# Fitting a minibinder to an exoribonuclease domain

The surface this minibinder covers is an exposed β-strand edge, flanked by helices and adjoining a largely hydrophobic patch. It belongs to an exoribonuclease phosphorolytic domain-containing protein from Aphidomorpha.

Target sequence: MSEDFLKCQLGFLGNTEGSAYLSQGKSTVSVSVVGPFEPKASKCMYDRATVDVTFRRKTGSITVHDKMLEGIMQSTCEKSLVVEQYPRTAIVVTVQEMQDRGNLLSTCLNASCMALMNSGIAMHHLYAAVSCAVTENEEIILNPDESQINSSVAYFTLVFTNSETRFLLTSHTTGEFSQTTYMECMNKCYAASKEVFKFYENVIKKSYIFN

Starting binder, 73 residues: RKSYVIEAPDDPEELLEEMRQAAAEMEDEELKKSARMGSIIAAAMFQFNFGDYLENPELAKEAKELYDKVVGV

Predicted complex (target, then binder):
Amino acid sequence: MSEDFLKCQLGFLGNTEGSAYLSQGKSTVSVSVVGPFEPKASKCMYDRATVDVTFRRKTGSITVHDKMLEGIMQSTCEKSLVVEQYPRTAIVVTVQEMQDRGNLLSTCLNASCMALMNSGIAMHHLYAAVSCAVTENEEIILNPDESQINSSVAYFTLVFTNSETRFLLTSHTTGEFSQTTYMECMNKCYAASKEVFKFYENVIKKSYIFN
Amino acid sequence: RKSYVIEAPDDPEELLEEMRQAAAEMEDEELKKSARMGSIIAAAMFQFNFGDYLENPELAKEAKELYDKVVGV
């Protein structure tokens, strides 16, 4: 993974508790986190926070695929936040596409994790998403470019946590694949996820030094 | 091409139940293909996430048998 693959700026939005502007490969997203705050009664839960994730395309109407992406992010944020610590509040995560040149789901997931870290809201764990493509020759390409994704026979986005034990939180797959191929992709993506967690650490250290 | 999303539960018994449901769906020709792909993913998640949890070899054996029934057939 080259040093230019991941670039992030934290805290770039002044009116939010957290924000992240992430470039991953050729895709770029912006994430804002607002809250915890007291929502209107219809959104209020007495024993936990309400987590709302909205995905916004750069142009055009939201698609079924975009709703699926939004749903994966919603579930991931809810599982990762210590929502029990914030009763009767809402936490609003807004994910804005800036450029989509492949791997949008993993870019959105990683950016959302960084924005949540920046917000200071308690988390059970961090998470990192890695994508890979399977060629017609059954070769596995980590972090494929847009051409490699489009020509692939299968495409995976896998989300791992950084908890003490290894944990695959979410699997999103397209295409059809053998058990052997999936296991190889999972192991390669797991190894690559460690580099994403290392990147998170480096960005946090950098922001910490400037205070 | 078809998309599959599986989110791992914290409880390994829930993942085993998902695999039991997939095995039953393998009896239905319309559901068979989807059940097979889901079982591959679920079995992989089980082995990766709960490999050290296999202190109960009967649960580990059941998980393997369900996987073989869905994938190997």

The binder's first strand pairs with the target's backbone from L169 to G175, while its second helix lies across target L168, F177, Y182 and M186. All structures and binding effects here are computed estimates, untested by experiment. Each mutant is built on the working design, the best so far, and takes its place only if predicted to bind more tightly.

## The second helix and the paired strand

What does I40F + N49W do to the starting binder? The mutant is predicted to bind much more weakly. Binder I40 rests against target F177, Q179 and Y182, whereas phenylalanine keeps only Q179. Binder N49 touches target F167 and L168 and hydrogen-bonds to the L168 backbone; tryptophan trades all this for contact with target R166. Both rings may be too bulky for their sites, though their effects cannot be separated.

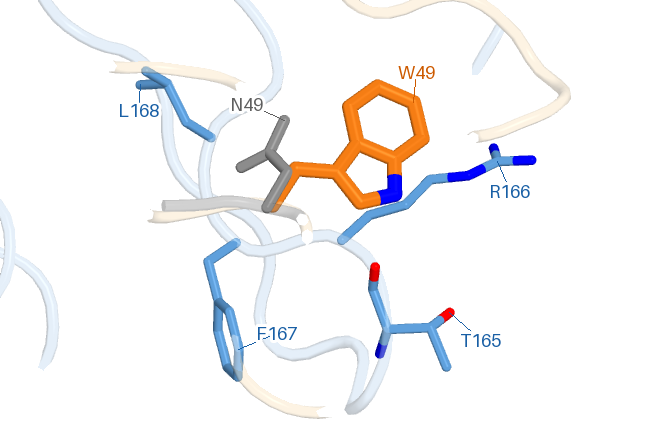
Binder N49W, with the old side chain gray, the new one orange, and target T165, R166, F167 and L168 blue. Dashes in these pictures mark polar contacts in a single prediction; the text follows the consensus of the predictions, so the two can differ.

How does Y4L + I40R fare? Predicted binding is weaker. Binder position 4 keeps its backbone hydrogen bond to target T173. Arginine at 40 makes a backbone hydrogen bond with target Q179 but gives up isoleucine's packing, suggesting that the target's F177 and Y182 rings prefer a compact hydrophobic partner.

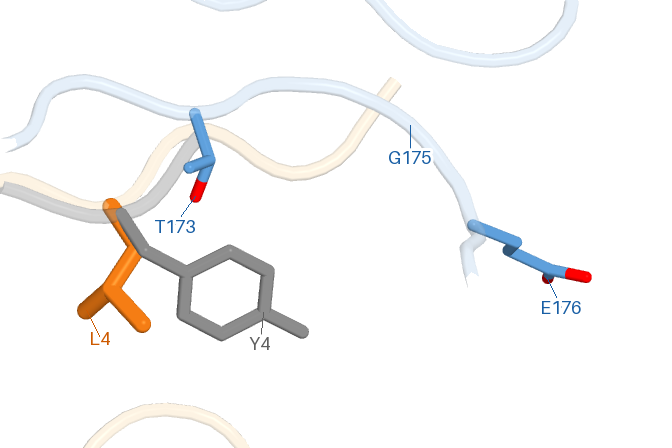
Binder Y4L beside target T173, G175 and E176.

What follows from K2F + S3E + M37L + Q47E? This mutant is predicted to bind more tightly and becomes the working design. Binder F2 keeps the backbone bond to target G175 and adds contact with E176. Where serine bonded only to target H172, the longer glutamate also hydrogen-bonds to H65 and lies against H172 and T174. Binder L37 preserves methionine's contacts, and position 47 stays peripheral. A carboxylate suits two histidine neighbors, but no replacement can be credited alone.

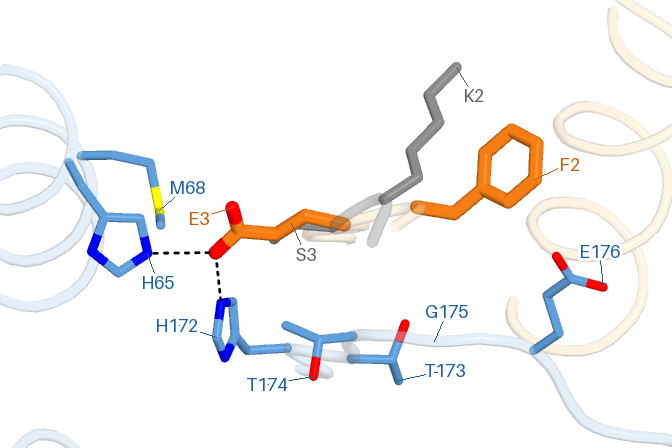
Binder S3E and K2F with target H65, H172, T174 and E176.

What happens with A44K + N49V? Expected binding drops sharply. The binder's small A44 fits against target Y182 and M186, and lysine loses M186. Valine at 49 still touches target L168, but its side chain cannot hydrogen-bond to that backbone. Neighboring binder F48 also loses its hold on target R166, so the disturbance appears to spread.

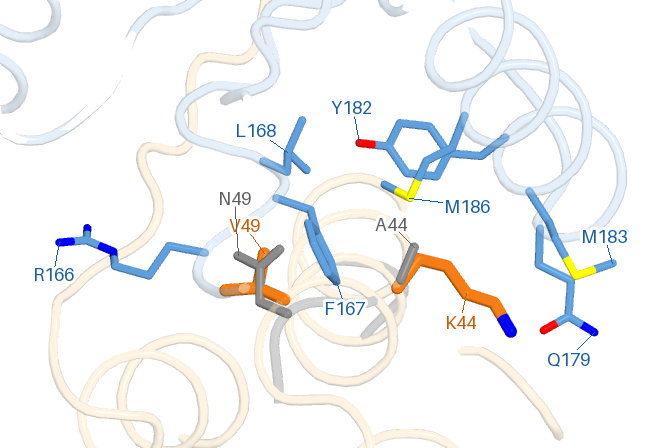
Binder A44K and N49V with target R166, L168, Y182 and M186.

How does R1I + Y4L + V5N + N49I compare? It is predicted to bind far more weakly, and no reliable placement emerges. In the working design, binder R1 hydrogen-bonds to target S152, binder V5 meets target I72 and H172, and binder N49 bonds to target L168. Removing polar partners while making a hydrophobic contact polar could explain the loss, but the new contacts are unknown.

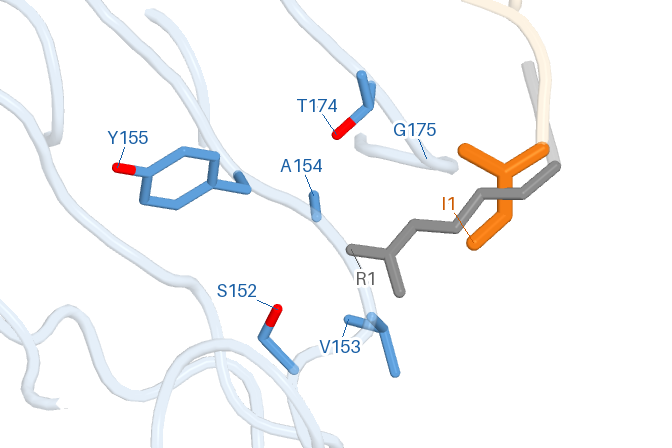
Binder R1I near target S152, V153 and G175.

## Along the strand edge and the aromatic patch

What is the effect of E7Y + I40V? The mutant is modeled to bind more weakly. Binder E7 hydrogen-bonds to target S75; tyrosine instead leans against I72, S75 and T170. Valine at 40 retains most of isoleucine's partners but misses target S178. Although binder D10 gains salt bridges, binder A8 loses target K79 and F167, so the new contacts apparently fail to make up for the old.

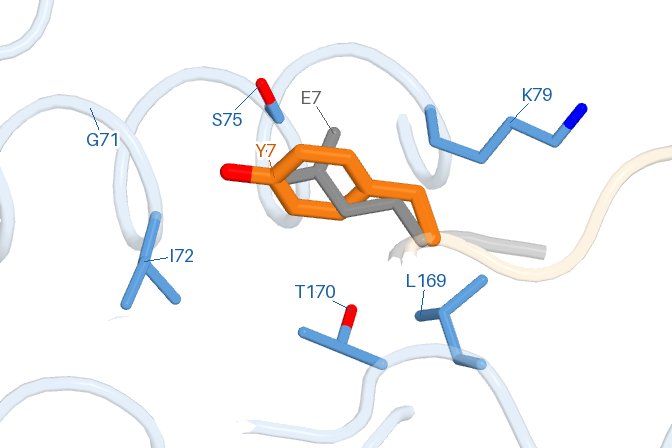
Binder E7Y with target I72, S75, K79 and T170.

Where does Y4E + A8V lead? It leads to weaker predicted binding. Both positions keep their backbone pairing, but valine at 8 exchanges target K79 and F167 for R166 and L168. The binder shifts, and its K33 loses a salt bridge to target E176. A branched side chain may fit poorly where the strand ends, though Y4E could also contribute.

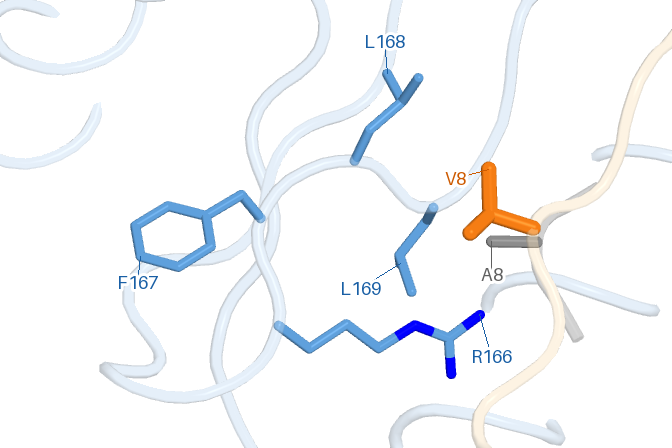
Binder A8V beside target R166, F167, L168 and L169.

What about Y4I + L37M + I41L + N49F? Predicted binding is much weaker, and the binder's position becomes uncertain. Binder I41 had nestled among target T173, F177 and Y182, where leucine's different shape might matter, while L37M merely restores the starting residue. Phenylalanine at 49 cannot supply asparagine's hydrogen bond, a recurring suspect.

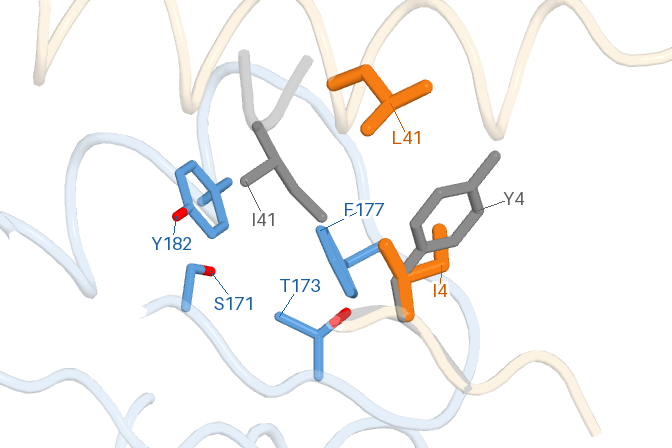
Binder I41L and Y4I with target S171, T173, F177 and Y182.

How does the binder respond to F2I + I40R? It is expected to bind more weakly. Isoleucine at 2 reproduces phenylalanine's contacts. Arginine at 40 hydrogen-bonds to the target's F177 backbone but stops packing against F177 and Y182, and binder I41 loses target T173. Again, polar bonds seem a poor substitute for covering these rings.

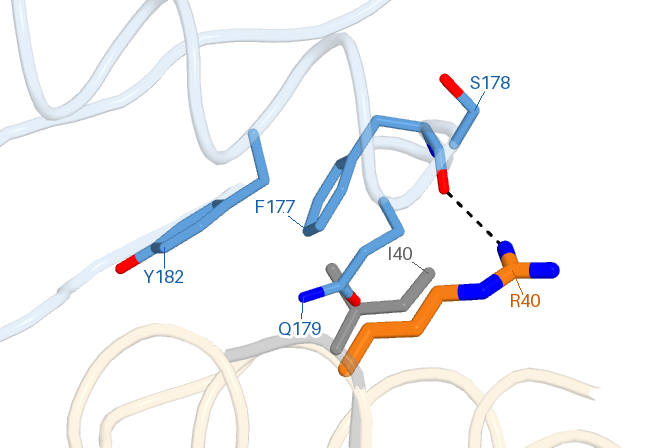
Binder I40R with target F177, S178, Q179 and Y182.

## Around the target's histidines and E176

What comes of F2R + E3D + E18A + K33N? Predicted binding is about unchanged, so the working design stays. Arginine at 2 loses the backbone bond and only grazes the target, but aspartate at 3 keeps the bonds to target H65 and H172. Asparagine at 33 turns the salt bridge with target E176 into a hydrogen bond, and binder position 18 remains off the interface. The retained carboxylate may help explain this tolerance.

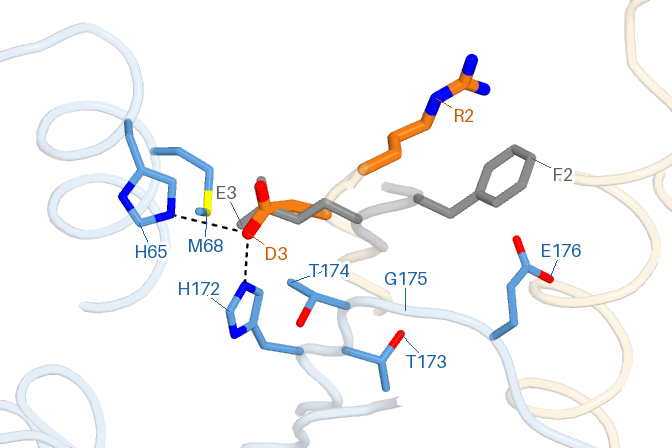
Binder E3D and F2R with target H65, M68, H172 and G175.

And what of F2N + E18K + K33S + N49Q? This combination is predicted to bind more weakly. Asparagine at 2 hydrogen-bonds to target E176, but binder positions 33 and 37 both lose that residue, and position 18 still makes no lasting contact. Glutamine at 49 preserves the bond to target L168 while losing asparagine's close fit against F167 and L168, hinting that length matters alongside the amide.

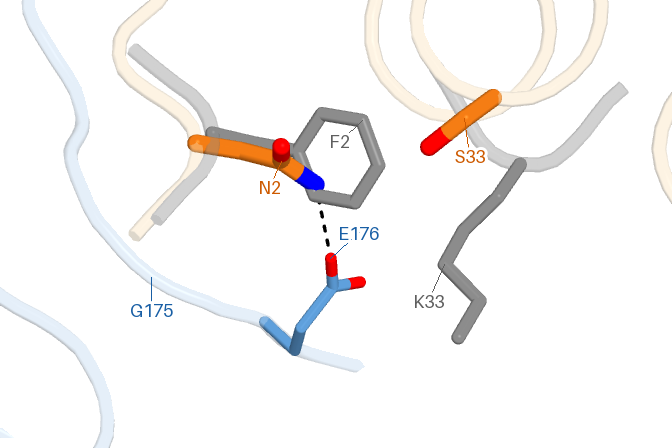
Binder F2N and K33S near target G175 and E176.

What does E3P + A44G bring? Computed binding is far weaker, with no dependable arrangement of the complex. Proline removes the carboxylate that engaged the target's histidines and tends to distort strands. Glycine removes the methyl group that met target Y182 and M186 and tends to loosen helices. Either could be responsible.

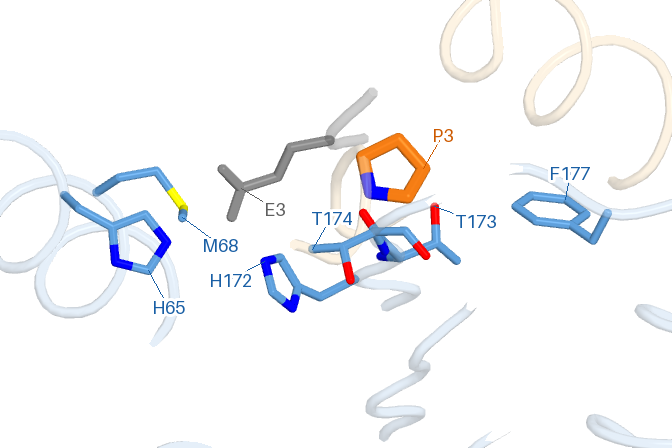
Binder E3P, laid onto the working design's pose, near target H65, H172 and T174.

## The outer helices and the central interface

How does A22Y + K61A turn out? It is predicted to bind more tightly, and both replacements enter the working design. These positions, in the binder's first and third helices, make no persistent target contact before or after. Elsewhere, binder D52 gains a salt bridge to target R166, and binder Y53 reaches target T165. An indirect adjustment of the fold is possible, but the contacts do not show how it would arise.

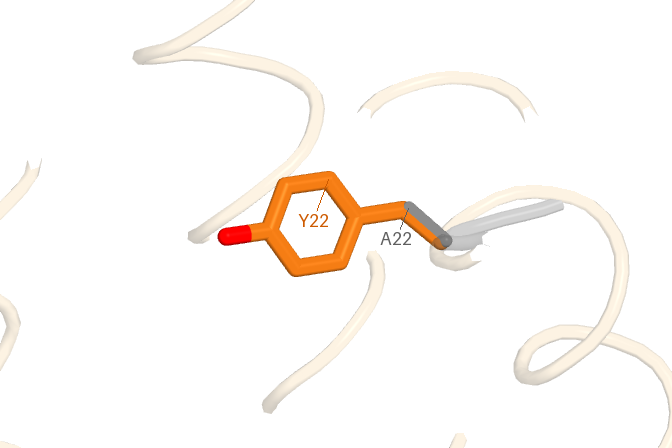
Binder A22Y, with no target residue close enough to draw.

What is expected of Q21E + E29P? Modeled binding stays about the same, and neither replacement is kept. Binder position 21, in the first helix, and position 29, in a loop, remain away from the target. The binder's D52 and Y53 contacts disappear, which cautions against treating them as the cause of the previous gain.

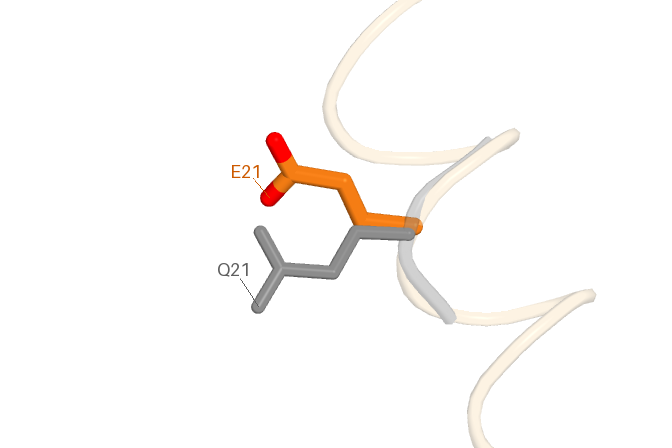
Binder Q21E, with no target residue near enough to show.

What results from E3S + V5I + L37D + M45A? The mutant is predicted to bind more weakly. Serine at 3 keeps only the bond to target H172, although isoleucine at 5 adds target M68. Aspartate at 37 retains target F177 but loses E176, perhaps through charge repulsion. Alanine at 45 scarcely reaches target L168, which methionine covered. Together these losses plausibly outweigh the added contact.

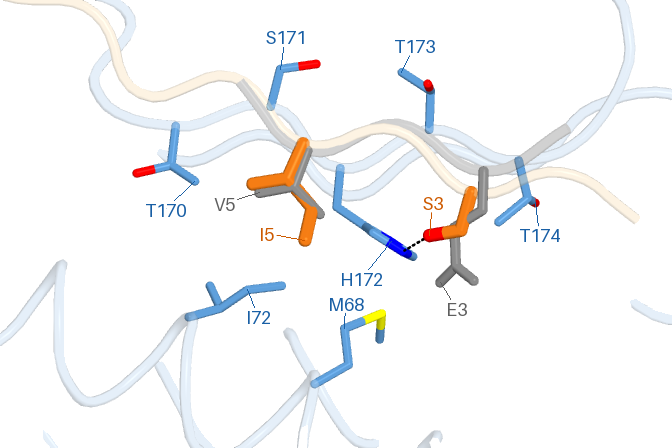
Binder E3S and V5I with target M68, I72, H172 and T174.

## The whole interface

The best design overall carries K2F + S3E + A22Y + M37L + Q47E + K61A. It has a confidently modeled interface and is predicted to bind more tightly than the start.

Final sequence: RFEYVIEAPDDPEELLEEMRQYAAEMEDEELKKSARLGSIIAAAMFEFNFGDYLENPELAAEAKELYDKVVGV

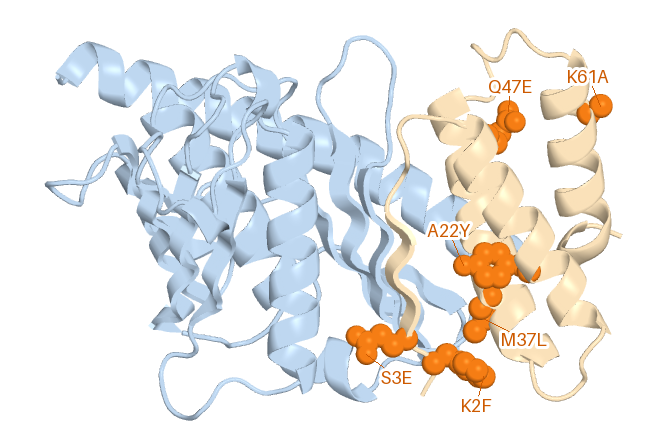
The final complex, with the target pale blue, the binder pale orange, and side chains that differ from the start as orange spheres.

What does this target want from a binder? Because replacements always came in groups, individual preferences are inferences. The predictions favor a strand paired through the backbones of binder positions 2, 4, 6 and 8, with a carboxylate at 3 for target H65 and H172, a hydrophobic residue at 5, and alanine at 8.

On the binder's second helix, they favor aliphatic side chains at 37, 40 and 41 over the target's F177 and Y182 patch, alanine at 44, and methionine at 45. Binder F48, never varied, spans the hydrophobic surface around target F160 and Y190, while asparagine at 49 supplies both close fit and a bond to the target's L168 backbone. The predictions discourage proline in the strand, arginine or an aromatic ring at 40, lysine or glycine at 44, and especially hydrophobic replacements at 49.